Nanobody edits against an archaeal KH type-2 domain-containing protein

This site on an archaeal KH type-2 domain-containing protein posed a mixed chemical problem: oily and aromatic side chains lay among charged groups and exposed backbone, and a nanobody had to accommodate them all. Every structure and binding outcome here was predicted by computer, not measured.

Target: MDRTLDMKFIRYINLFERITRVRTQHCFSYNAAVVFLVNKSEIARAIGESGKNIKKISQILEKKVKIIPCPSGPEDIHKFISDITYPIKFKSIGLKDDCLTINAGMQSRAALIGRDKLRLNEMKEILQQYFGIKELKIA

Starting nanobody: QLQLVESGGGLVQAGGSMRLSCAASGTASVANMGWHRQAPGKQRELVAKILADLTTYDDSVKGRFTISRDNTKNTVYLQMNSLKVEDTAVYYCAARAFGPKAKTYWGQGTQVTVSS

Predicted structure:
């Protein structure tokens, strides 16, 4: 099961690099989109003029596509989460007892949790992989 | 890969203060850093963690301990005030490297002994 998911993302990365001529180290799914991480300096090249590369990748994958900057360190965590959840916004983040809390407010909370906690669990896995966050709550 | 070097431990009287330091070196970027402690006969427990400007503390040390970071030296500090005998433990620095499948690295530990 993990191998099948790994093979799928490897194909996505290969396609991305072929179309954009920009390397990516990782991609993941969030909110039914495929999110590609690229170095901040290469975002514009990856997106392409008038978004042509995103459009082409999205057409081939038949999925929504996002290209966001790869975080360069821990200070980028707020921007990283914000880029992933956009256009859904949240108020702030906090950390207690190895649990990160996204303070969403009433309008955004349900959207950030998602049906069957799908978005919550997707974000938890992403933050575990990049920042070592053990638990995630949406408040 | 990261190497963590701790310093600052020792013997202190109850009510006193002590500052622990942990310097991280290596080629990997650090995602978060923290302090854990292990009292005799107990399991290692989180004391404080810092991620960017976000900090968290165990309830037993809130208001007495402060974690801070010096990005220019890649060093994290634990300022321990109003020390109690129950704070006696080996204190370990921990750092999680940034990125997917990153490892947690541990320092050698430094003994803090609080006498009554």
């Amino acid at each position: 099961m993990d191998r099948t998911l790994d093979m799928k993302f490897i194909r996505y990365i290969n396609l991305f690099e072929r179309i954009t001529r920009v390397r990516t180290q990782h991609c993941f799914s969030y909110n039914a989109a495929v999110v590609f991480l690229v170095n901040k300096s290469e975002i514009a090249r990856a997106i392409g003029e008038s978004g042509k590369n995103i459009k082409k990748i999205s057409q081939i994958l038949e999925k929504k596509v996002k290209i966001i900057p790869c975080p360069s360190g821990p200070e980028d965590i707020h921007k990283f989460i914000s880029d992933i959840t956009y256009p859904i916004k949240f108020k702030s983040i906090g950390l207690k007892d190895d649990c990160l809390t996204i303070n969403a407010g009433m309008q955004s909370r349900a959207a950030l949790i998602g049906r069957d906690k799908l978005r919550l669990n997707e974000m938890k896995e992403i933050l575990q992989q990049y920042f070592g966050i053990k638990e995630l709550k949406i408040a | 890969q990261l190497q963590l070097v701790e310093s600052g431990g020792g013997l202190v009287q109850a009510g006193g203060s002590m500052r622990l330091s942990c310097a991280a070196s290596g080629t990997a970027s650090v995602a978060n850093m923290g302090w854990h402690r292990q009292a005799p006969g107990k399991q290692r427990e989180l004391v404080a963690k810092i991620l960017a400007d976000l900090t968290t503390y165990d309830d037993s040390v809130k208001g007495r301990f402060t974690i801070s970071r010096d990005n220019t030296k890649n060093t994290v500090y634990l300022q321990m005030n109003s020390l109690k005998v129950e704070d006696t433990a080996v204190y370990y620095c921990a750092a999680r490297a940034f990125g997917p499948k990153a490892k947690t690295y541990w320092g050698q530990g430094t003994q803090v002994t609080v006498s009554s």

Numbering is sequential along each chain rather than by an antibody scheme. Each step edited the best nanobody so far, called the reference.

The first step was A52F/L54I/T55V/G99N. In CDR2, A52 rested on target P74, L54 covered target I93, G94 and L95, and T55 grazed that L95. In CDR3, G99 shared a backbone hydrogen bond with target Y130. The predicted affinity conferred by these edits trailed the reference's badly. No reliable pose emerged, and no single edit could be blamed.

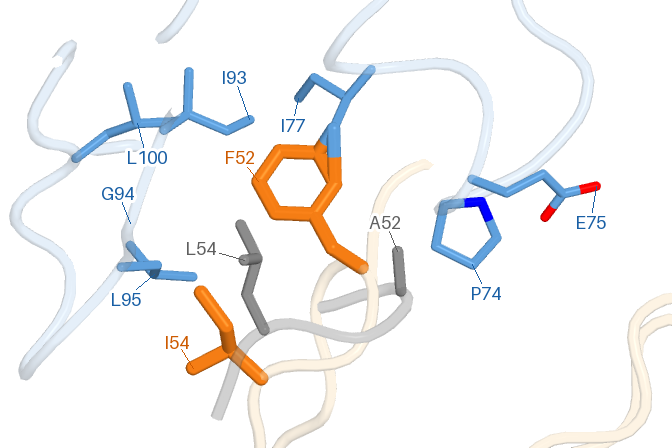
A52F and L54I near target P74, I93 and L95, with old side chains gray, new ones orange and target residues blue. Throughout, dashed lines are the polar contacts of just the one model drawn; the text follows the consensus of the predictions, so the two can differ.

A52R put a long cation in place of the methyl group touching target P74. With this edit, predicted binding suffered. The variant had no dependable pose, so the reason stayed open.

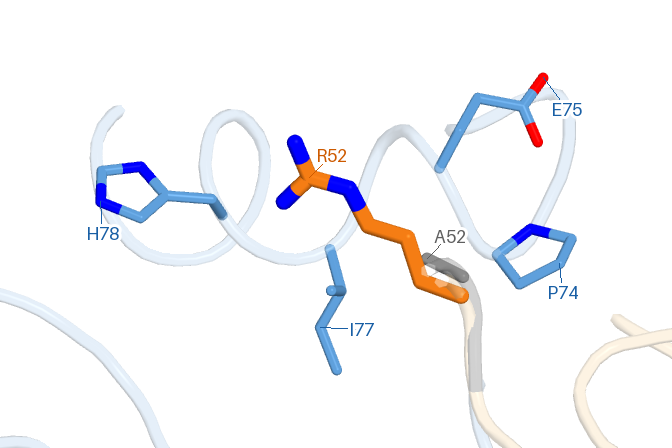
A52R beside target P74, E75, I77 and H78.

Next came V30M/A31W/K49H/T56L. In CDR1, V30 brushed target P74 and A31 sat against target F131. In CDR2, K49 formed a salt bridge with target D98, while T56 lay on target L95 and K96 and hydrogen-bonded to the target's D97 backbone. Predicted affinity went down sharply. No pose could be trusted, though crowding and loss of the salt bridge were plausible causes.

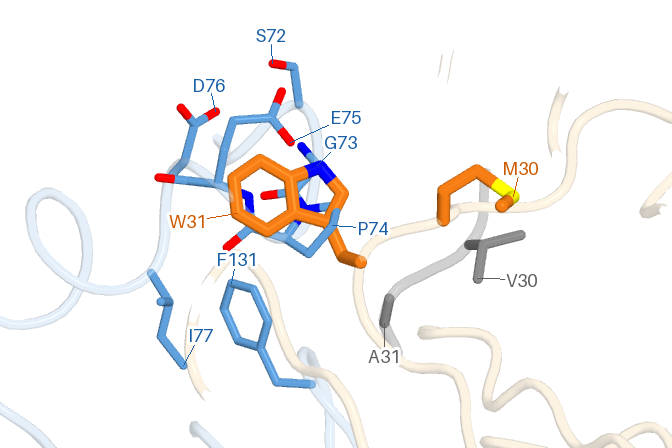
A31W and V30M, overlaid on the reference pose, near target P74 and F131.

T56S removed a methyl group from the residue spanning target L95, K96 and D97. This variant was a keeper, predicted to bind better, and became the reference. Serine preserved those contacts, including the hydrogen bond, and framework L46 now reached target D98. The smaller side chain may have let the surfaces settle closer.

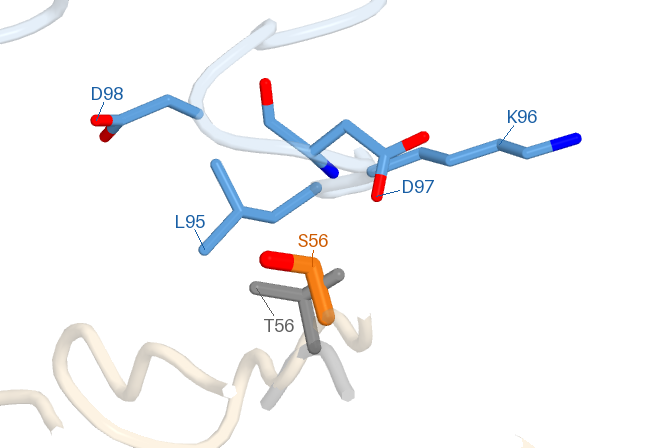
T56S alongside target L95, K96, D97 and D98.

N32Y/K49R/D58L/P100A spanned all three CDRs. N32 had hydrogen-bonded to the backbone of target F131, K49 paired with target D98, D58 had no steady partner, and P100 leaned on target Y130. In terms of predicted binding, this was a large setback. R49 kept the salt bridge, but Y32 engaged target G132 and I133 instead, A100 only grazed target Q128 and Q129, and binder R96 traded its bond to target Q128 for one to G132. That rearrangement may have been the cost.

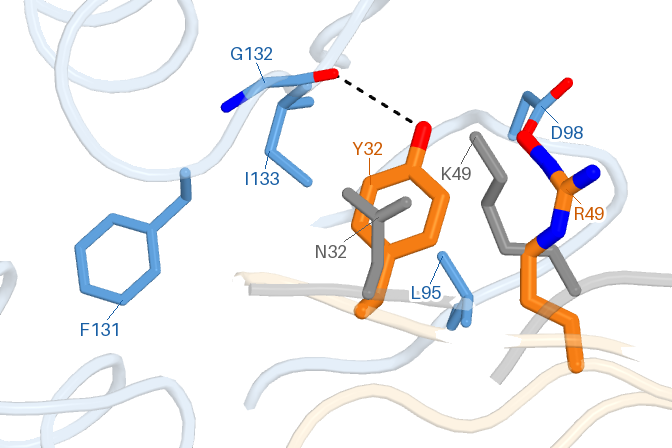
N32Y and K49R with target D98, F131, G132 and I133.

A31L enlarged the CDR1 side chain lying against target F131. The modelled interface bound far worse. Leucine also reached target P74, but the backbone bond between binder G99 and target Y130 disappeared, as did binder L46's contact with target D98. The extra bulk probably shifted the nanobody's seating.

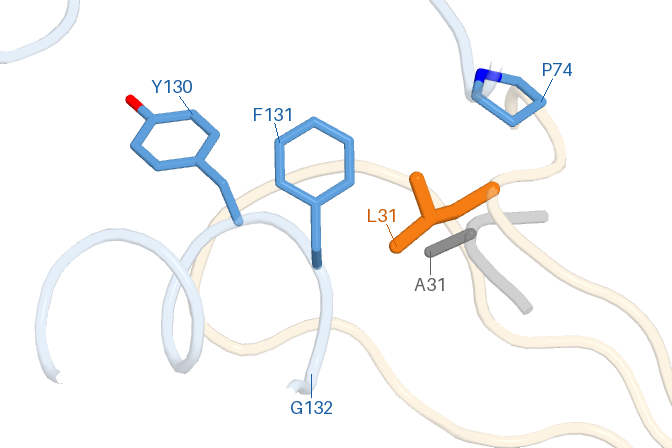
A31L near target P74, Y130 and F131.

S29I replaced a CDR1 serine that only skimmed target S72. The predicted affinity it conferred far exceeded the reference's, and the edit was carried forward. Isoleucine rested against that same residue, suggesting that its longer, nonpolar side chain filled a gap at the rim.

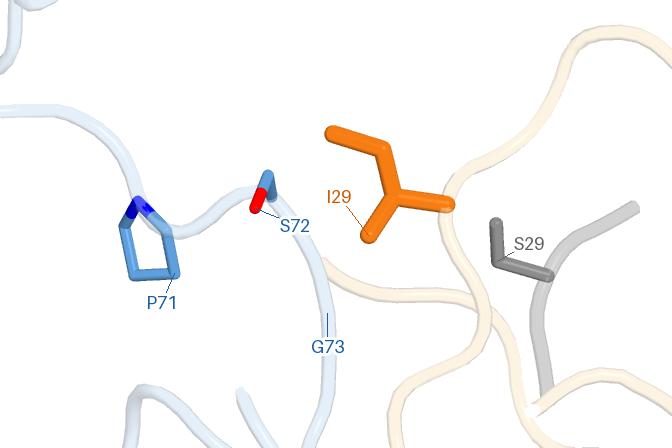
S29I beside target P71, S72 and G73.

L54H changed the leucine lying across the target strand at I93, G94 and L95. Here predicted binding suffered. Histidine lost target I93, and binder S56 lost its bond to target D97, although binder F98 picked up target F80. A flat polar ring seemed a poorer match for this aliphatic patch.

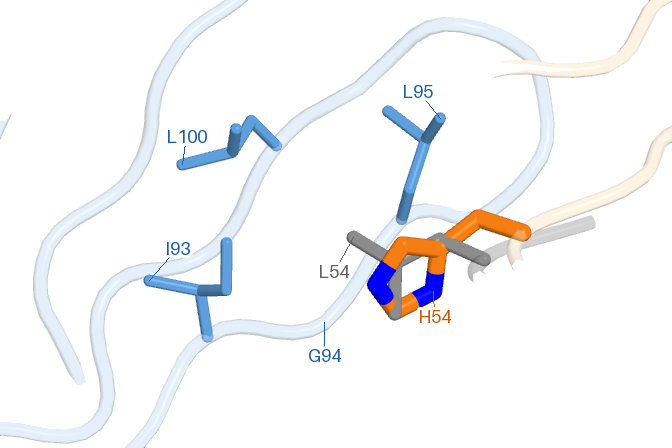
L54H with target I93, G94, L95 and L100.

A52V added a branch to the alanine that now touched target P74 and E75. Predicted affinity fell steeply. Valine kept both neighbors, and binder K101 even gained a salt bridge to target D6, so the contacts did not explain the loss.

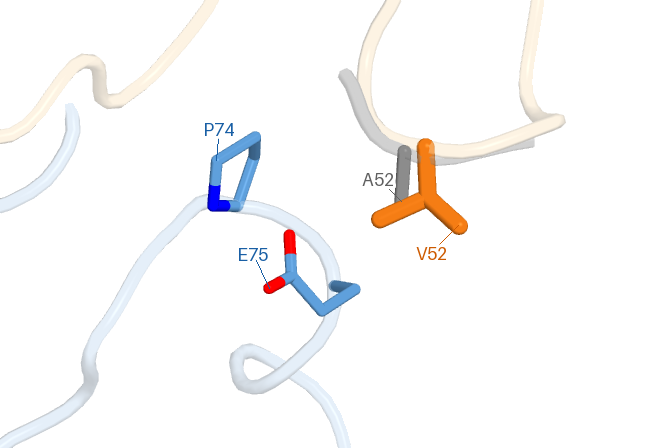
A52V next to target P74 and E75.

A52F, this time alone, placed a ring at the same contact with target P74 and E75. The variant was one to drop, predicted to bind worse. Phenylalanine spread over target P71, E75, I77 and F131, while binder L54 slipped off target G94. Since valine cost more, size alone was not the explanation. Perhaps the snug site tolerated a branch near the backbone less well than a ring that could swing aside.

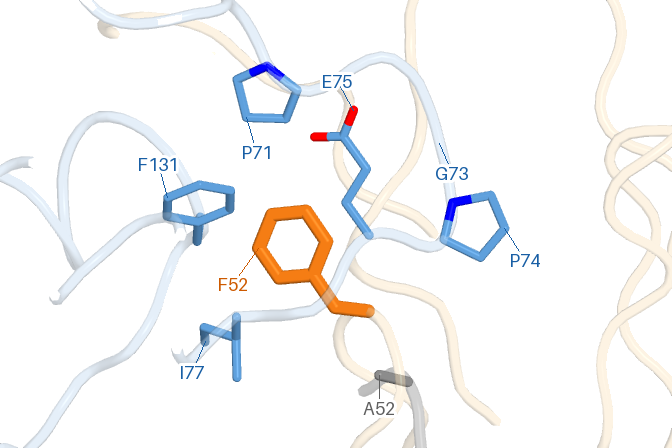
A52F among target P71, E75, I77 and F131.

G99F gave a side chain to the CDR3 glycine whose backbone bonded to target Y130. For predicted binding, it was a large move backward. No convincing pose was found. Glycine permits close approaches and backbone angles that other residues resist, and the loop may have needed that freedom.

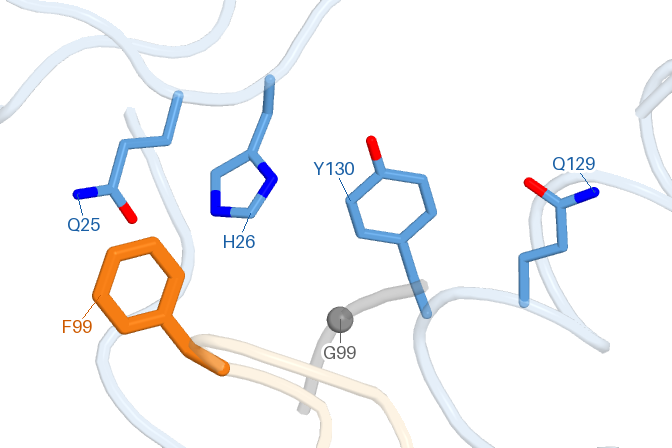
G99F, overlaid on the reference pose, near target H26, Q129 and Y130.

G99W put a larger ring on the same partner of target Y130. This interface was computed to bind far worse than the reference. Tryptophan reached target H26 and C70, but target Y130 lost both the hydrogen bond and its contact with binder P100. The new packing apparently could not repay a displaced loop.

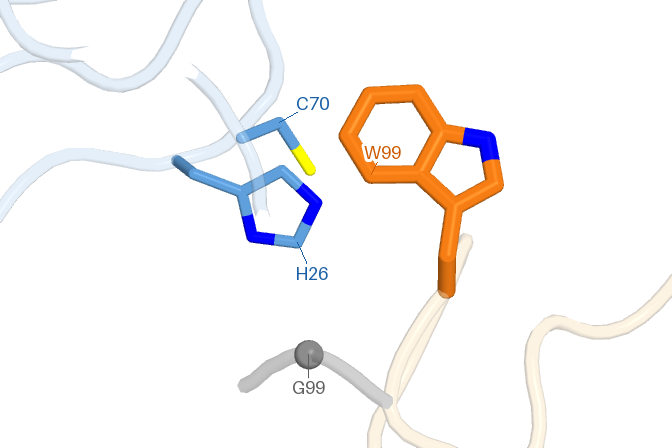
G99W near target H26 and C70, with the reference overlaid on the variant's pose.

The next step was I29F/L54K/F98R/P100A. I29 had touched target S72, L54 the target's I93 to L95 strand, F98 target L37, P71, Y130 and F131, and P100 target Y130. The resulting predicted affinity lagged far behind the reference's. No pose was reliable. Putting charges on two hydrophobic patches was a likely liability, though neither edit was tested alone.

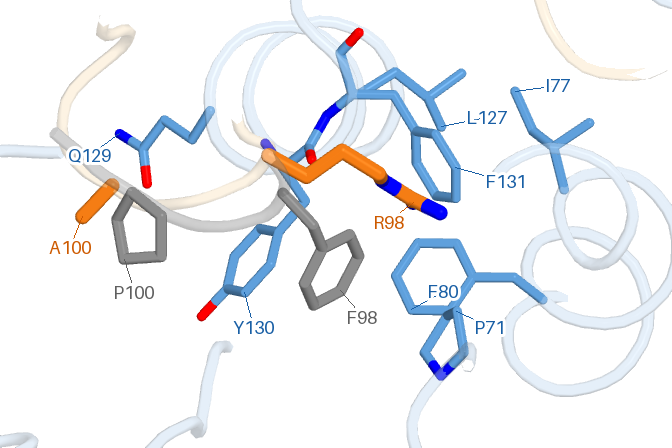
F98R and P100A, overlaid on the reference pose, near target P71, Y130 and F131.

V30I/T55I/K101G/T104E altered the periphery. V30 had light contact with target G73 and P74, T55 with target L95, and K101 with target D6 and Q129, while T104 had no stable partner. With these edits predicted binding improved, and all four entered the reference. I30 and I55 still touched only lightly, G101 had no steady contact, and E104 just reached target K134. Binder F98 gained target S72 as binder I29 eased off it. Charge attraction at E104 may have helped, but the contacts singled out no cause.

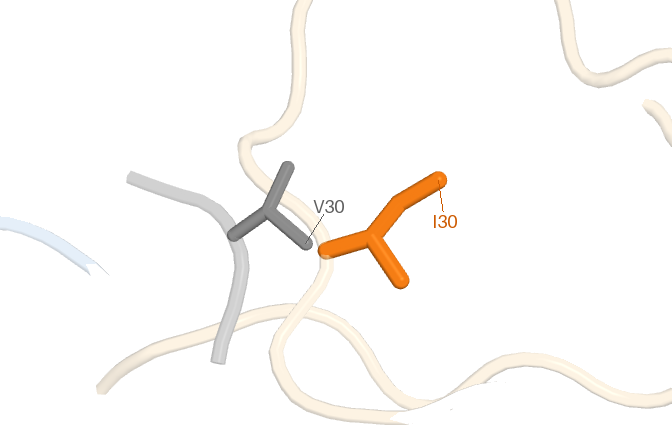
V30I, with no target residue near enough to draw.

S56F swapped in a ring for the hydroxyl of the serine that lay on target L95 and K96 and bonded to target D97. Predicted affinity dropped a long way. Phenylalanine touched target L95 and D97 without the hydrogen bond, and binder K49 no longer packed against target D98. The position appeared to need something small and polar.

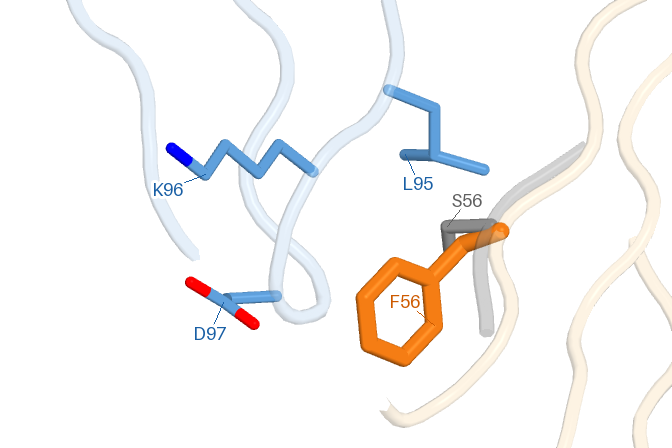
S56F against target L95, K96 and D97.

L51Y changed a CDR2 leucine nestled against target I77 and I133. The variant was a discard, expected to bind far worse. Tyrosine added contacts with target L95 and F131, including a hydrogen bond to the latter's backbone, but binder R96 lost its bond to target Q129. Wedging in a larger, more polar group probably cost more than those contacts returned.

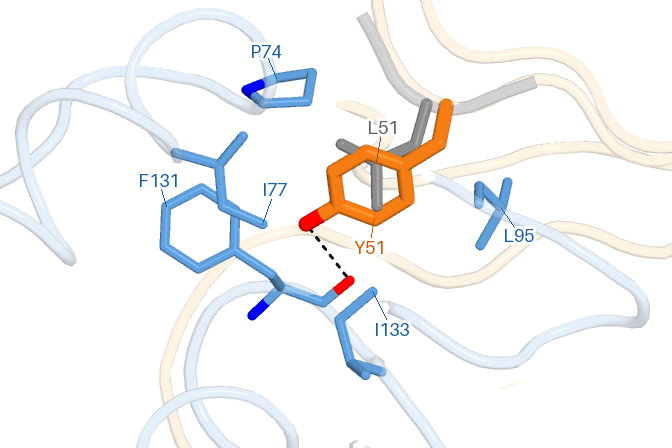
L51Y among target I77, L95, F131 and I133.

A28S/I29K/K103L/E104D altered CDR1 and CDR3. A28 and K103 had no lasting contacts, I29 skimmed target S72, G73 and P74, and E104 brushed target K134. In terms of predicted binding, this lost ground to the reference. K29 hydrogen-bonded to the backbone of target S72, and contacts at the other three positions were unchanged. Losing the nonpolar isoleucine may have mattered, but its effect was not isolated.

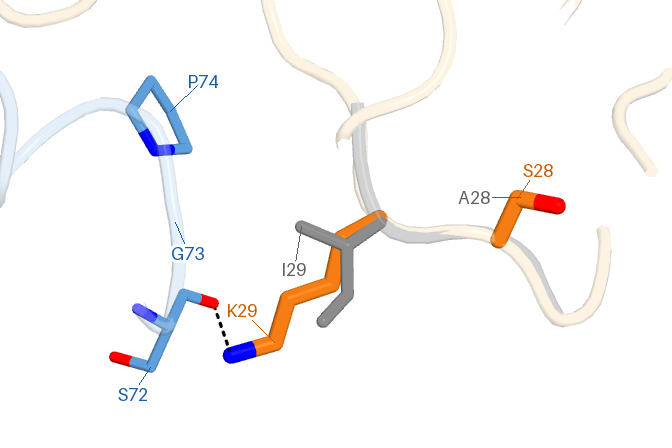
I29K and A28S near target S72, G73 and P74.

The best design carried S29I/V30I/T55I/T56S/K101G/T104E. It had a confidently modelled interface and was predicted to bind far better than the start.

Its sequence: QLQLVESGGGLVQAGGSMRLSCAASGTAIIANMGWHRQAPGKQRELVAKILADLISYDDSVKGRFTISRDNTKNTVYLQMNSLKVEDTAVYYCAARAFGPGAKEYWGQGTQVTVSS

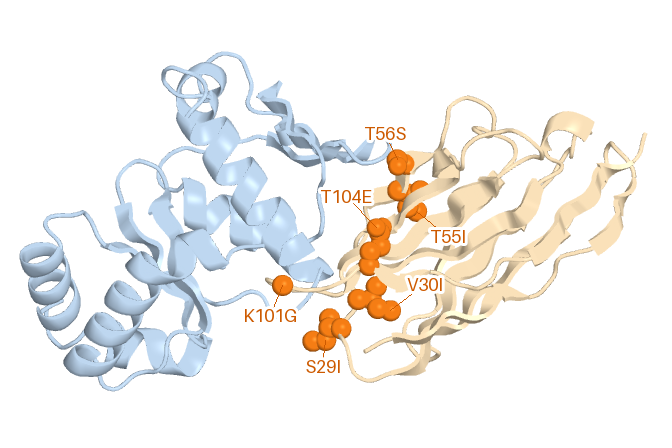
The whole final complex, with the target pale blue, the nanobody pale orange and side chains that differ from the start as orange spheres.

Overall, the predictions favored a closely fitted hydrophobic center: binder L51 on target I77 and I133, L54 on target I93 and L95, and F98 on target P71, Y130 and F131. Around it, binder N32, S56, R96 and G99 hydrogen-bonded to target backbone, while binder K49, D59 and R69 formed salt bridges with target D98, K96 and E75, respectively.

On the nanobody, they favored alanine at 31 and 52, leucine at 51 and 54, serine at 56, glycine at 99, and isoleucine at 29 on the rim. They argued against bulk at the small positions and against polar rings in place of the leucines, even when a larger side chain touched more of the target.